Biochemist: What is the target, and where does the binder sit?

Structural biologist: It is a general stress protein from Burkholderiales with an FMN-binding split barrel domain. The site combines largely nonpolar strands with a neighboring helix and a charged rim.

Biochemist: The target sequence is: MHKSTSKDLFDLVSEFDIAMLVTHSPNGMHARPMAIARLDVGMCTTYFVTDLNSIKVDEINANPHALVTFQGARKYASVSGELSILKDRELIEGMWKEMWKVWFPNGKSDPNIAILKFTAHEGEFWDNAGMQALKYVYSAAKAYISGTRPEPDKEQHSKVVLKQGK

The starting minibinder, 75 residues long, is: QLSEEIKEEIKGLKTYEELINFLKEYRKSVIAAQAKAKGVSYEEMKEATGKGEGALPLMANFVAMDKEFKRLQAQ

In silico complex, binder last:
Amino acid sequence: MHKSTSKDLFDLVSEFDIAMLVTHSPNGMHARPMAIARLDVGMCTTYFVTDLNSIKVDEINANPHALVTFQGARKYASVSGELSILKDRELIEGMWKEMWKVWFPNGKSDPNIAILKFTAHEGEFWDNAGMQALKYVYSAAKAYISGTRPEPDKEQHSKVVLKQGK
Amino acid sequence: QLSEEIKEEIKGLKTYEELINFLKEYRKSVIAAQAKAKGVSYEEMKEATGKGEGALPLMANFVAMDKEFKRLQAQ
């Protein structure tokens, strides 16, 4: 057992090209599939491409807390964190995939393209293909842990594990 | 995953531009079928898929087609 739990989560997540993004709304939550533009394991960050005119942008501006889920054949992950909206042109062009011309006919220079940066704080995953137990991940940064009172347990900043069974 | 008919269509594509055009036509056909199934206009369904409704199978197939095309080009 030589790798951190967060690396195990991002190794699993890297197998997916699409995730479900869940955002808050005034009347509940909205969820939609999102194509993964880039995964940055070292920073616990997932990038998505989106249209600035979409309702999810308004929802994110109002409440940036989000849930991202990954679901495939016998593999699942659920990751909580927060979103920010980035319009950096170098970032957009660096993440651009030509197949996205189907949605953005003007290509990577389309002014309506934005990047959603998802910073993971906590998560869990299932890998039932090998009868694996659920595993949890925590963010490398301690920012999200401040939402509870685990401060007396300082070693947990690097080892917070959440389980989900059914 | 991709149907054998779609795999065969992709095998006949020679350039990435041809793949993009194939994906655009595929998107149109899927949206038209979804619109018919829901009893809405094509334009209503197109706008709804841009907001995520019925988008997952379409996005998954686009990813699969892109990967299949690239795999065949690497042979």

How are the variants judged?

Structural biologist: Each is compared with the running best. Structures and binding changes alike come from a model's prediction of the interface, not from measurement.

Biochemist: What does K11R do in the binder's first helix?

Structural biologist: Predicted affinity is essentially unchanged. Neither lysine nor arginine keeps a steady contact with the target, and both are positive. The starting design remains the running best.

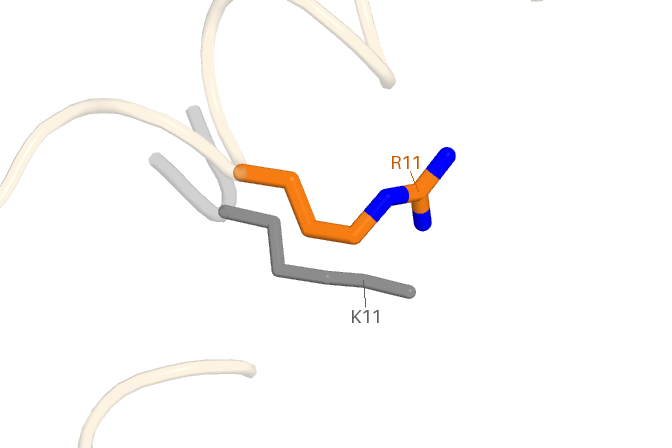
K11R is shown with the old side chain gray and the new one orange; target residues, blue in close-ups, are too distant to appear here. Dashes in these pictures mark polar contacts in a single prediction; only those that persist from model to model count as bonds in the text.

Biochemist: And V63F, in helix 4?

Structural biologist: Predicted affinity increases, making this the running best. Valine touches the target's D17 and I18; phenylalanine keeps both and reaches A35 and M99. The binder's M59 also gains contact with target I18. The larger ring probably fills nonpolar space between the target's strands and helix.

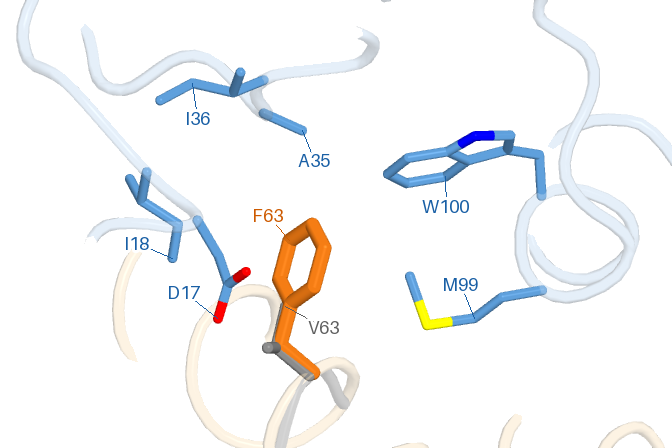
V63F is shown with target D17, I18, A35, I36, M99 and W100.

Biochemist: What about I20Y, in helix 2?

Structural biologist: It is strongly disfavored by the calculation, so I20 stays. Isoleucine rests against target M99, and tyrosine may be too bulky there. The variant cannot be placed reliably on the target, so that remains an inference.

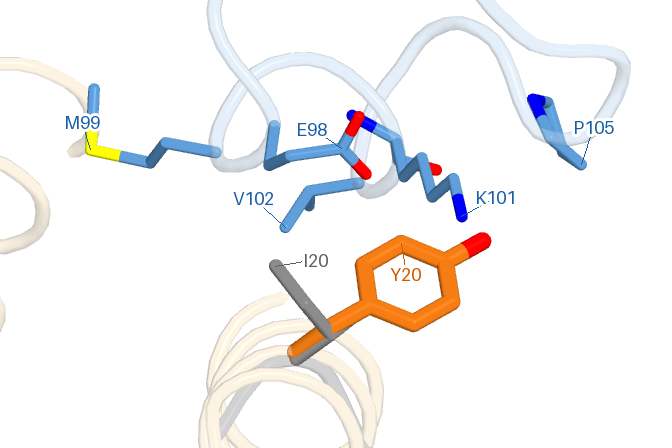
I20Y is overlaid on the earlier pose, near target E98, M99 and V102.

Biochemist: How do Y16F and L56F fare together?

Structural biologist: Predicted affinity is much lower, and neither is kept. Binder Y16, in helix 2, lies against target E98 and M99, while binder L56, in helix 4, meets target I18 and P33. One substitution removes a hydroxyl and the other adds bulk, but the resulting pose is uncertain and their effects cannot be separated.

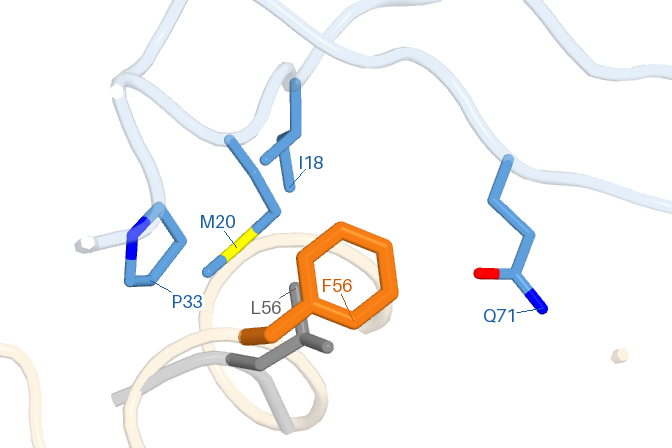
L56F is shown with target I18, M20, P33 and Q71.

Biochemist: What happens with K67G, in helix 4?

Structural biologist: It is expected to hurt. Glycine loses the lysine's salt bridge to target D17 and may also loosen the helix. A new contact between binder M59 and target W103 apparently does not compensate, so K67 stays.

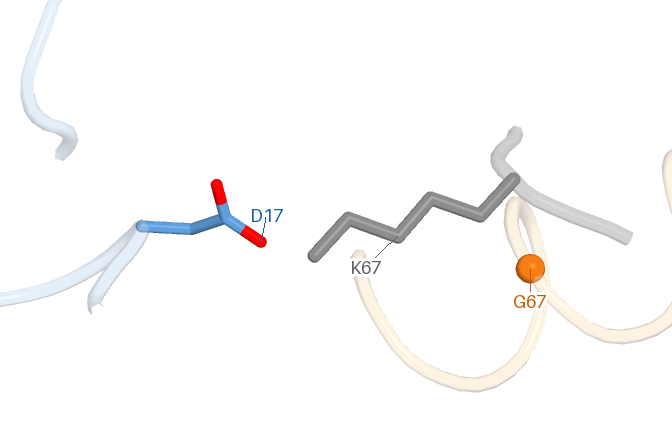
K67G is shown beside target D17.

Biochemist: And F62L, in the same helix?

Structural biologist: This is computed to be favorable and joins V63F in the running best. Phenylalanine touches target V102 and W103, whereas leucine retains only W103. Elsewhere, binder A55 now meets target P33. The smaller side chain may let the helix settle differently, though the contacts alone do not explain the gain.

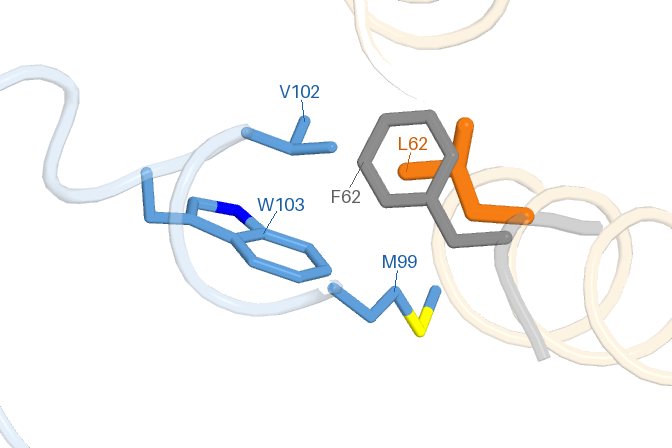
F62L is shown with target M99, V102 and W103.

Biochemist: What does G50K do in helix 3?

Structural biologist: Predicted affinity stays about level, and G50 is retained. Glycine has no persistent contact here, and lysine only grazes the target's D51 and K56, apparently too lightly to matter.

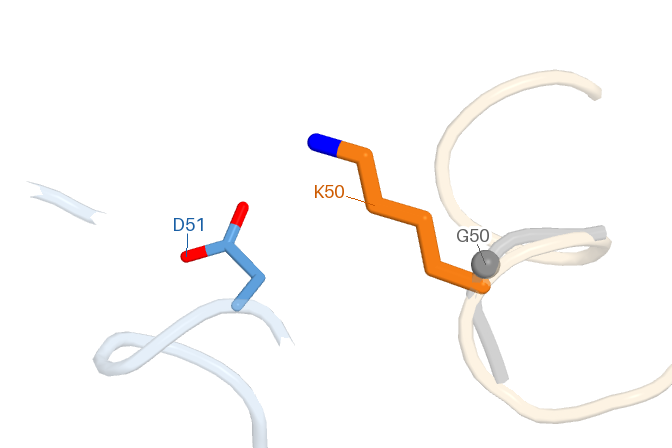
G50K is shown beside target D51.

Biochemist: How about L56F with F63K?

Structural biologist: Predicted affinity decreases sharply, so both are set aside. Binder position 56 keeps target P33 but loses I18. At binder position 63, lysine keeps target M99 but loses D17, I18 and A35. A charge probably suits this mostly nonpolar patch poorly, although either substitution could drive the loss.

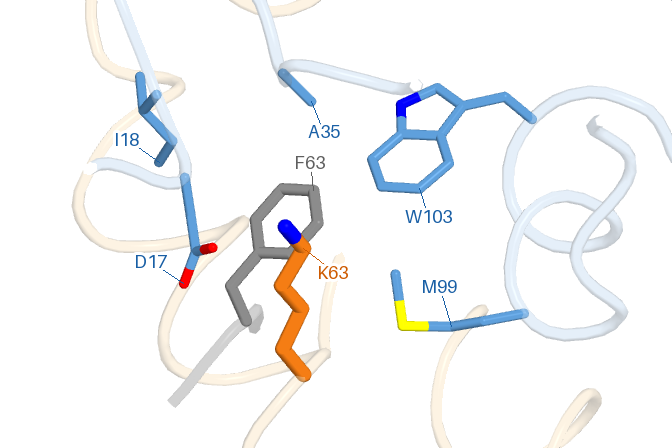
F63K is shown with target D17, I18, A35, M99 and W103.

Biochemist: And I20N with L23I, both in helix 2?

Structural biologist: The pair is computed to be very unfavorable and is dropped. In the running best, I20 meets target M99 and L23 meets target V102; the variant has no dependable pose. Asparagine puts a polar group at a nonpolar contact, and isoleucine branches closer to the backbone than leucine. Either could contribute.

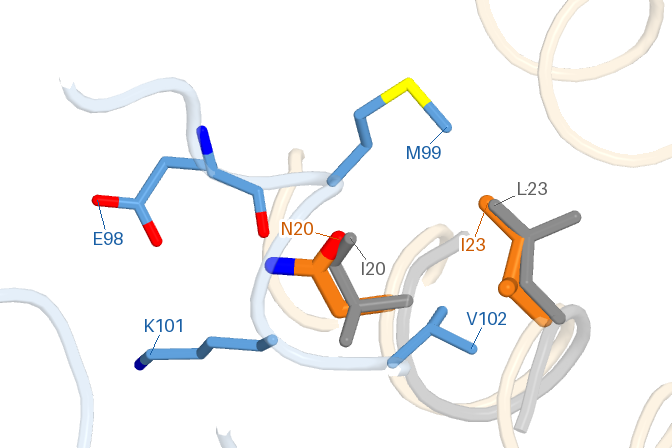
I20N and L23I are shown with target E98, M99, K101 and V102.

Biochemist: What comes of L23Q with A60Q?

Structural biologist: Predicted affinity is higher, and both enter the running best. Q23 preserves the leucine's contact with target V102. In helix 4, Q60 lies against target I18, which alanine hardly reaches. Binder I20 gains target V102, while binder A55 loses target P33. Glutamine's methylenes may cover nonpolar surface while its amide stays in water, but neither substitution can be credited alone.

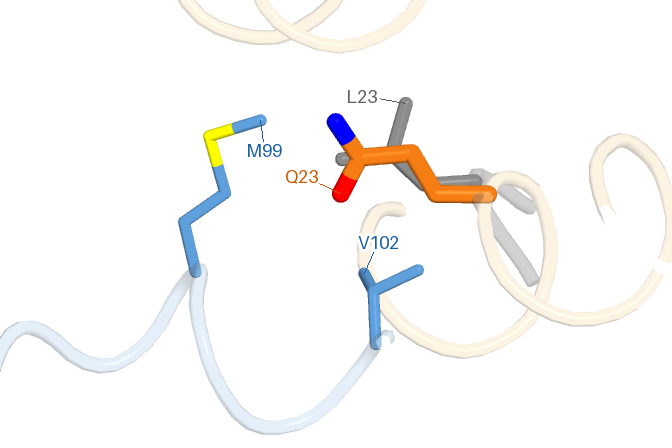
L23Q is shown with target M99 and V102.

Biochemist: What about F63N?

Structural biologist: It is disfavored by the calculation, so F63 stays. Asparagine only brushes target D17, I18 and M99 and loses A35, all of which the ring covers. As with valine, a short side chain seems unable to span this patch.

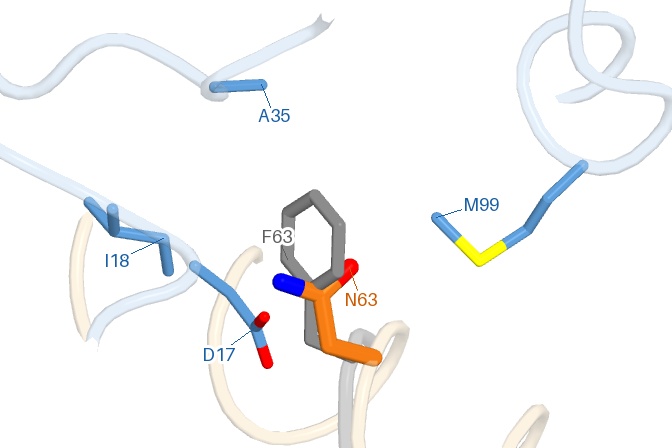
F63N is shown with target D17, I18, A35 and M99.

Biochemist: How does Q23T fare alongside G52V, in a binder loop?

Structural biologist: Together they are expected to hurt considerably, and neither is carried forward. Threonine still touches target V102. Glycine only skims target R32 and P33, whereas valine sits against V49, T50, W103 and F104. Binder E53 gains contact with target R32 and a hydrogen bond to T50.

However, binder I20 loses target V102, binder R27 loses target W103, and the backbone of binder G50 loses its hydrogen bond to target S54. Valine may reshape the loop and shift the binder, though its effect is not isolated. New contacts need not mean a better fit.

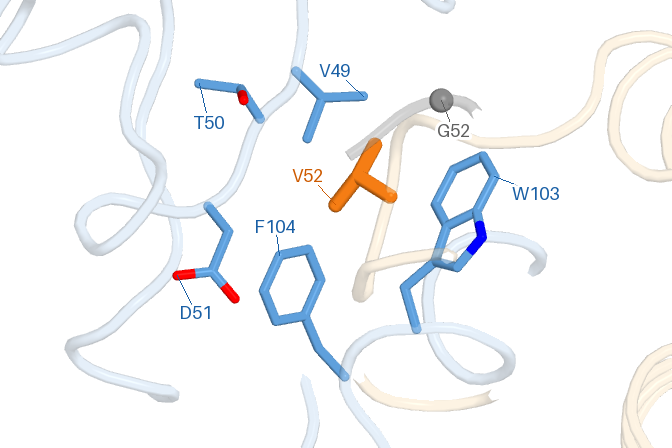
G52V is shown with the old binder overlaid on the new pose, near target V49, T50, W103 and F104.

Biochemist: What does Q60M do?

Structural biologist: The calculation is roughly indifferent, so Q60 remains. Methionine touches target I18 more lightly than glutamine does, suggesting that close contact here is not essential.

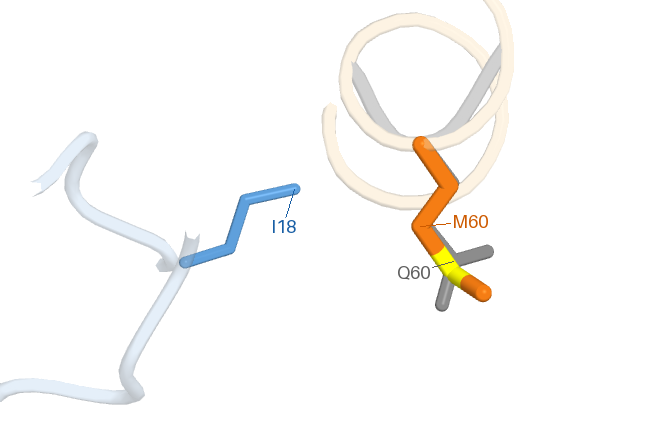
Q60M is shown beside target I18.

Biochemist: And Q60M combined with D66Y, also in helix 4?

Structural biologist: Predicted affinity is far lower, and the running best stands. Binder position 60 still meets target I18, and position 66 still meets target M99, so the contacts do not explain the loss. Since Q60M alone is about neutral, D66Y is the likelier cause, perhaps through added bulk or lost charge.

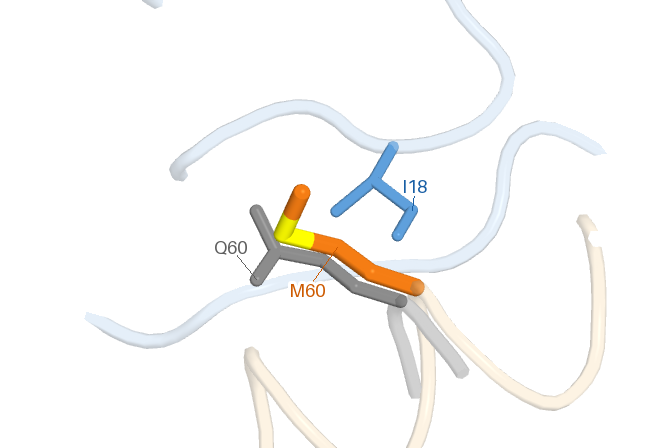
Q60M, from the variant that includes D66Y, is shown beside target I18.

Biochemist: What about K24I with F63M?

Structural biologist: This pair is heavily disfavored by the calculation and is not kept. Binder K24, in helix 2, normally leans on target V102, while F63 spans target D17, I18, A35 and M99. The variant's placement is uncertain. Losing the rigid ring could matter, as could replacing the long, charged lysine.

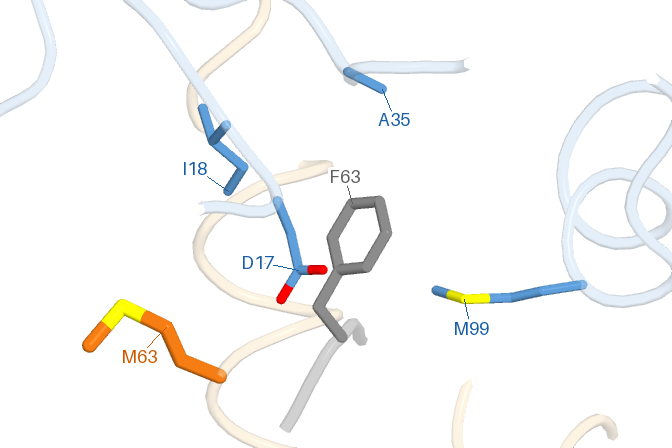
F63M is overlaid on the earlier pose, with target D17, I18, A35 and M99.

Biochemist: And R27G, in helix 2?

Structural biologist: Predicted affinity decreases greatly, so R27 stays. Arginine lies along target V102 and W103, and glycine holds neither, although binder F63 gains contact with W103. The long side chain probably helps cover these residues, and glycine may also destabilize the helix.

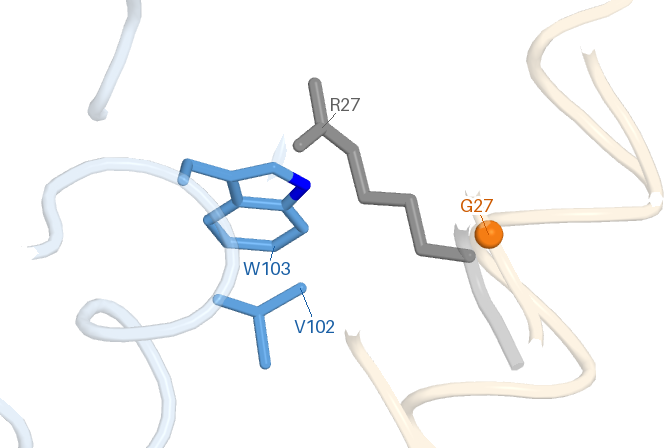
R27G is shown with target V102 and W103.

Biochemist: Which design comes out best overall?

Structural biologist: The one carrying L23Q, A60Q, F62L and V63F. Its predicted affinity is much higher than the starting design's, and its interface is modelled with confidence.

Its sequence is: QLSEEIKEEIKGLKTYEELINFQKEYRKSVIAAQAKAKGVSYEEMKEATGKGEGALPLMQNLFAMDKEFKRLQAQ

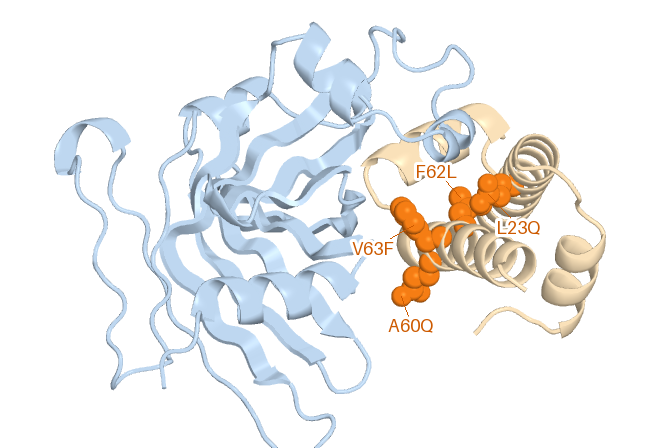
The final complex is shown with the target pale blue, the binder pale orange and the side chains that differ from the start as orange spheres.

Biochemist: So what does this target want from a binder?

Structural biologist: The predictions favor a largely nonpolar face on helix 4. Phenylalanine at 63 spans target D17, I18, A35 and M99, outperforming valine and asparagine, while leucine is preferred to phenylalanine at 62, beside target W103. Binder L56 and M59 cover the strands around target I18 and P33, though neither is varied alone. Position 60 accepts glutamine or methionine, and lysine at 67 pairs with target D17.

On helix 2, they favor isoleucine at 20 against target M99 and V102, and the long arginine at 27 across V102 and W103. Binder Y16, Q23 and K24 complete that face, with Q23 supported only in combination with Q60.

They argue against glycine at 27 or 67, tyrosine at 20 and probably at 66, and a short side chain at 63. Paired substitutions also suggest caution with phenylalanine at 56, a charge at 63 and valine in place of the loop glycine at 52.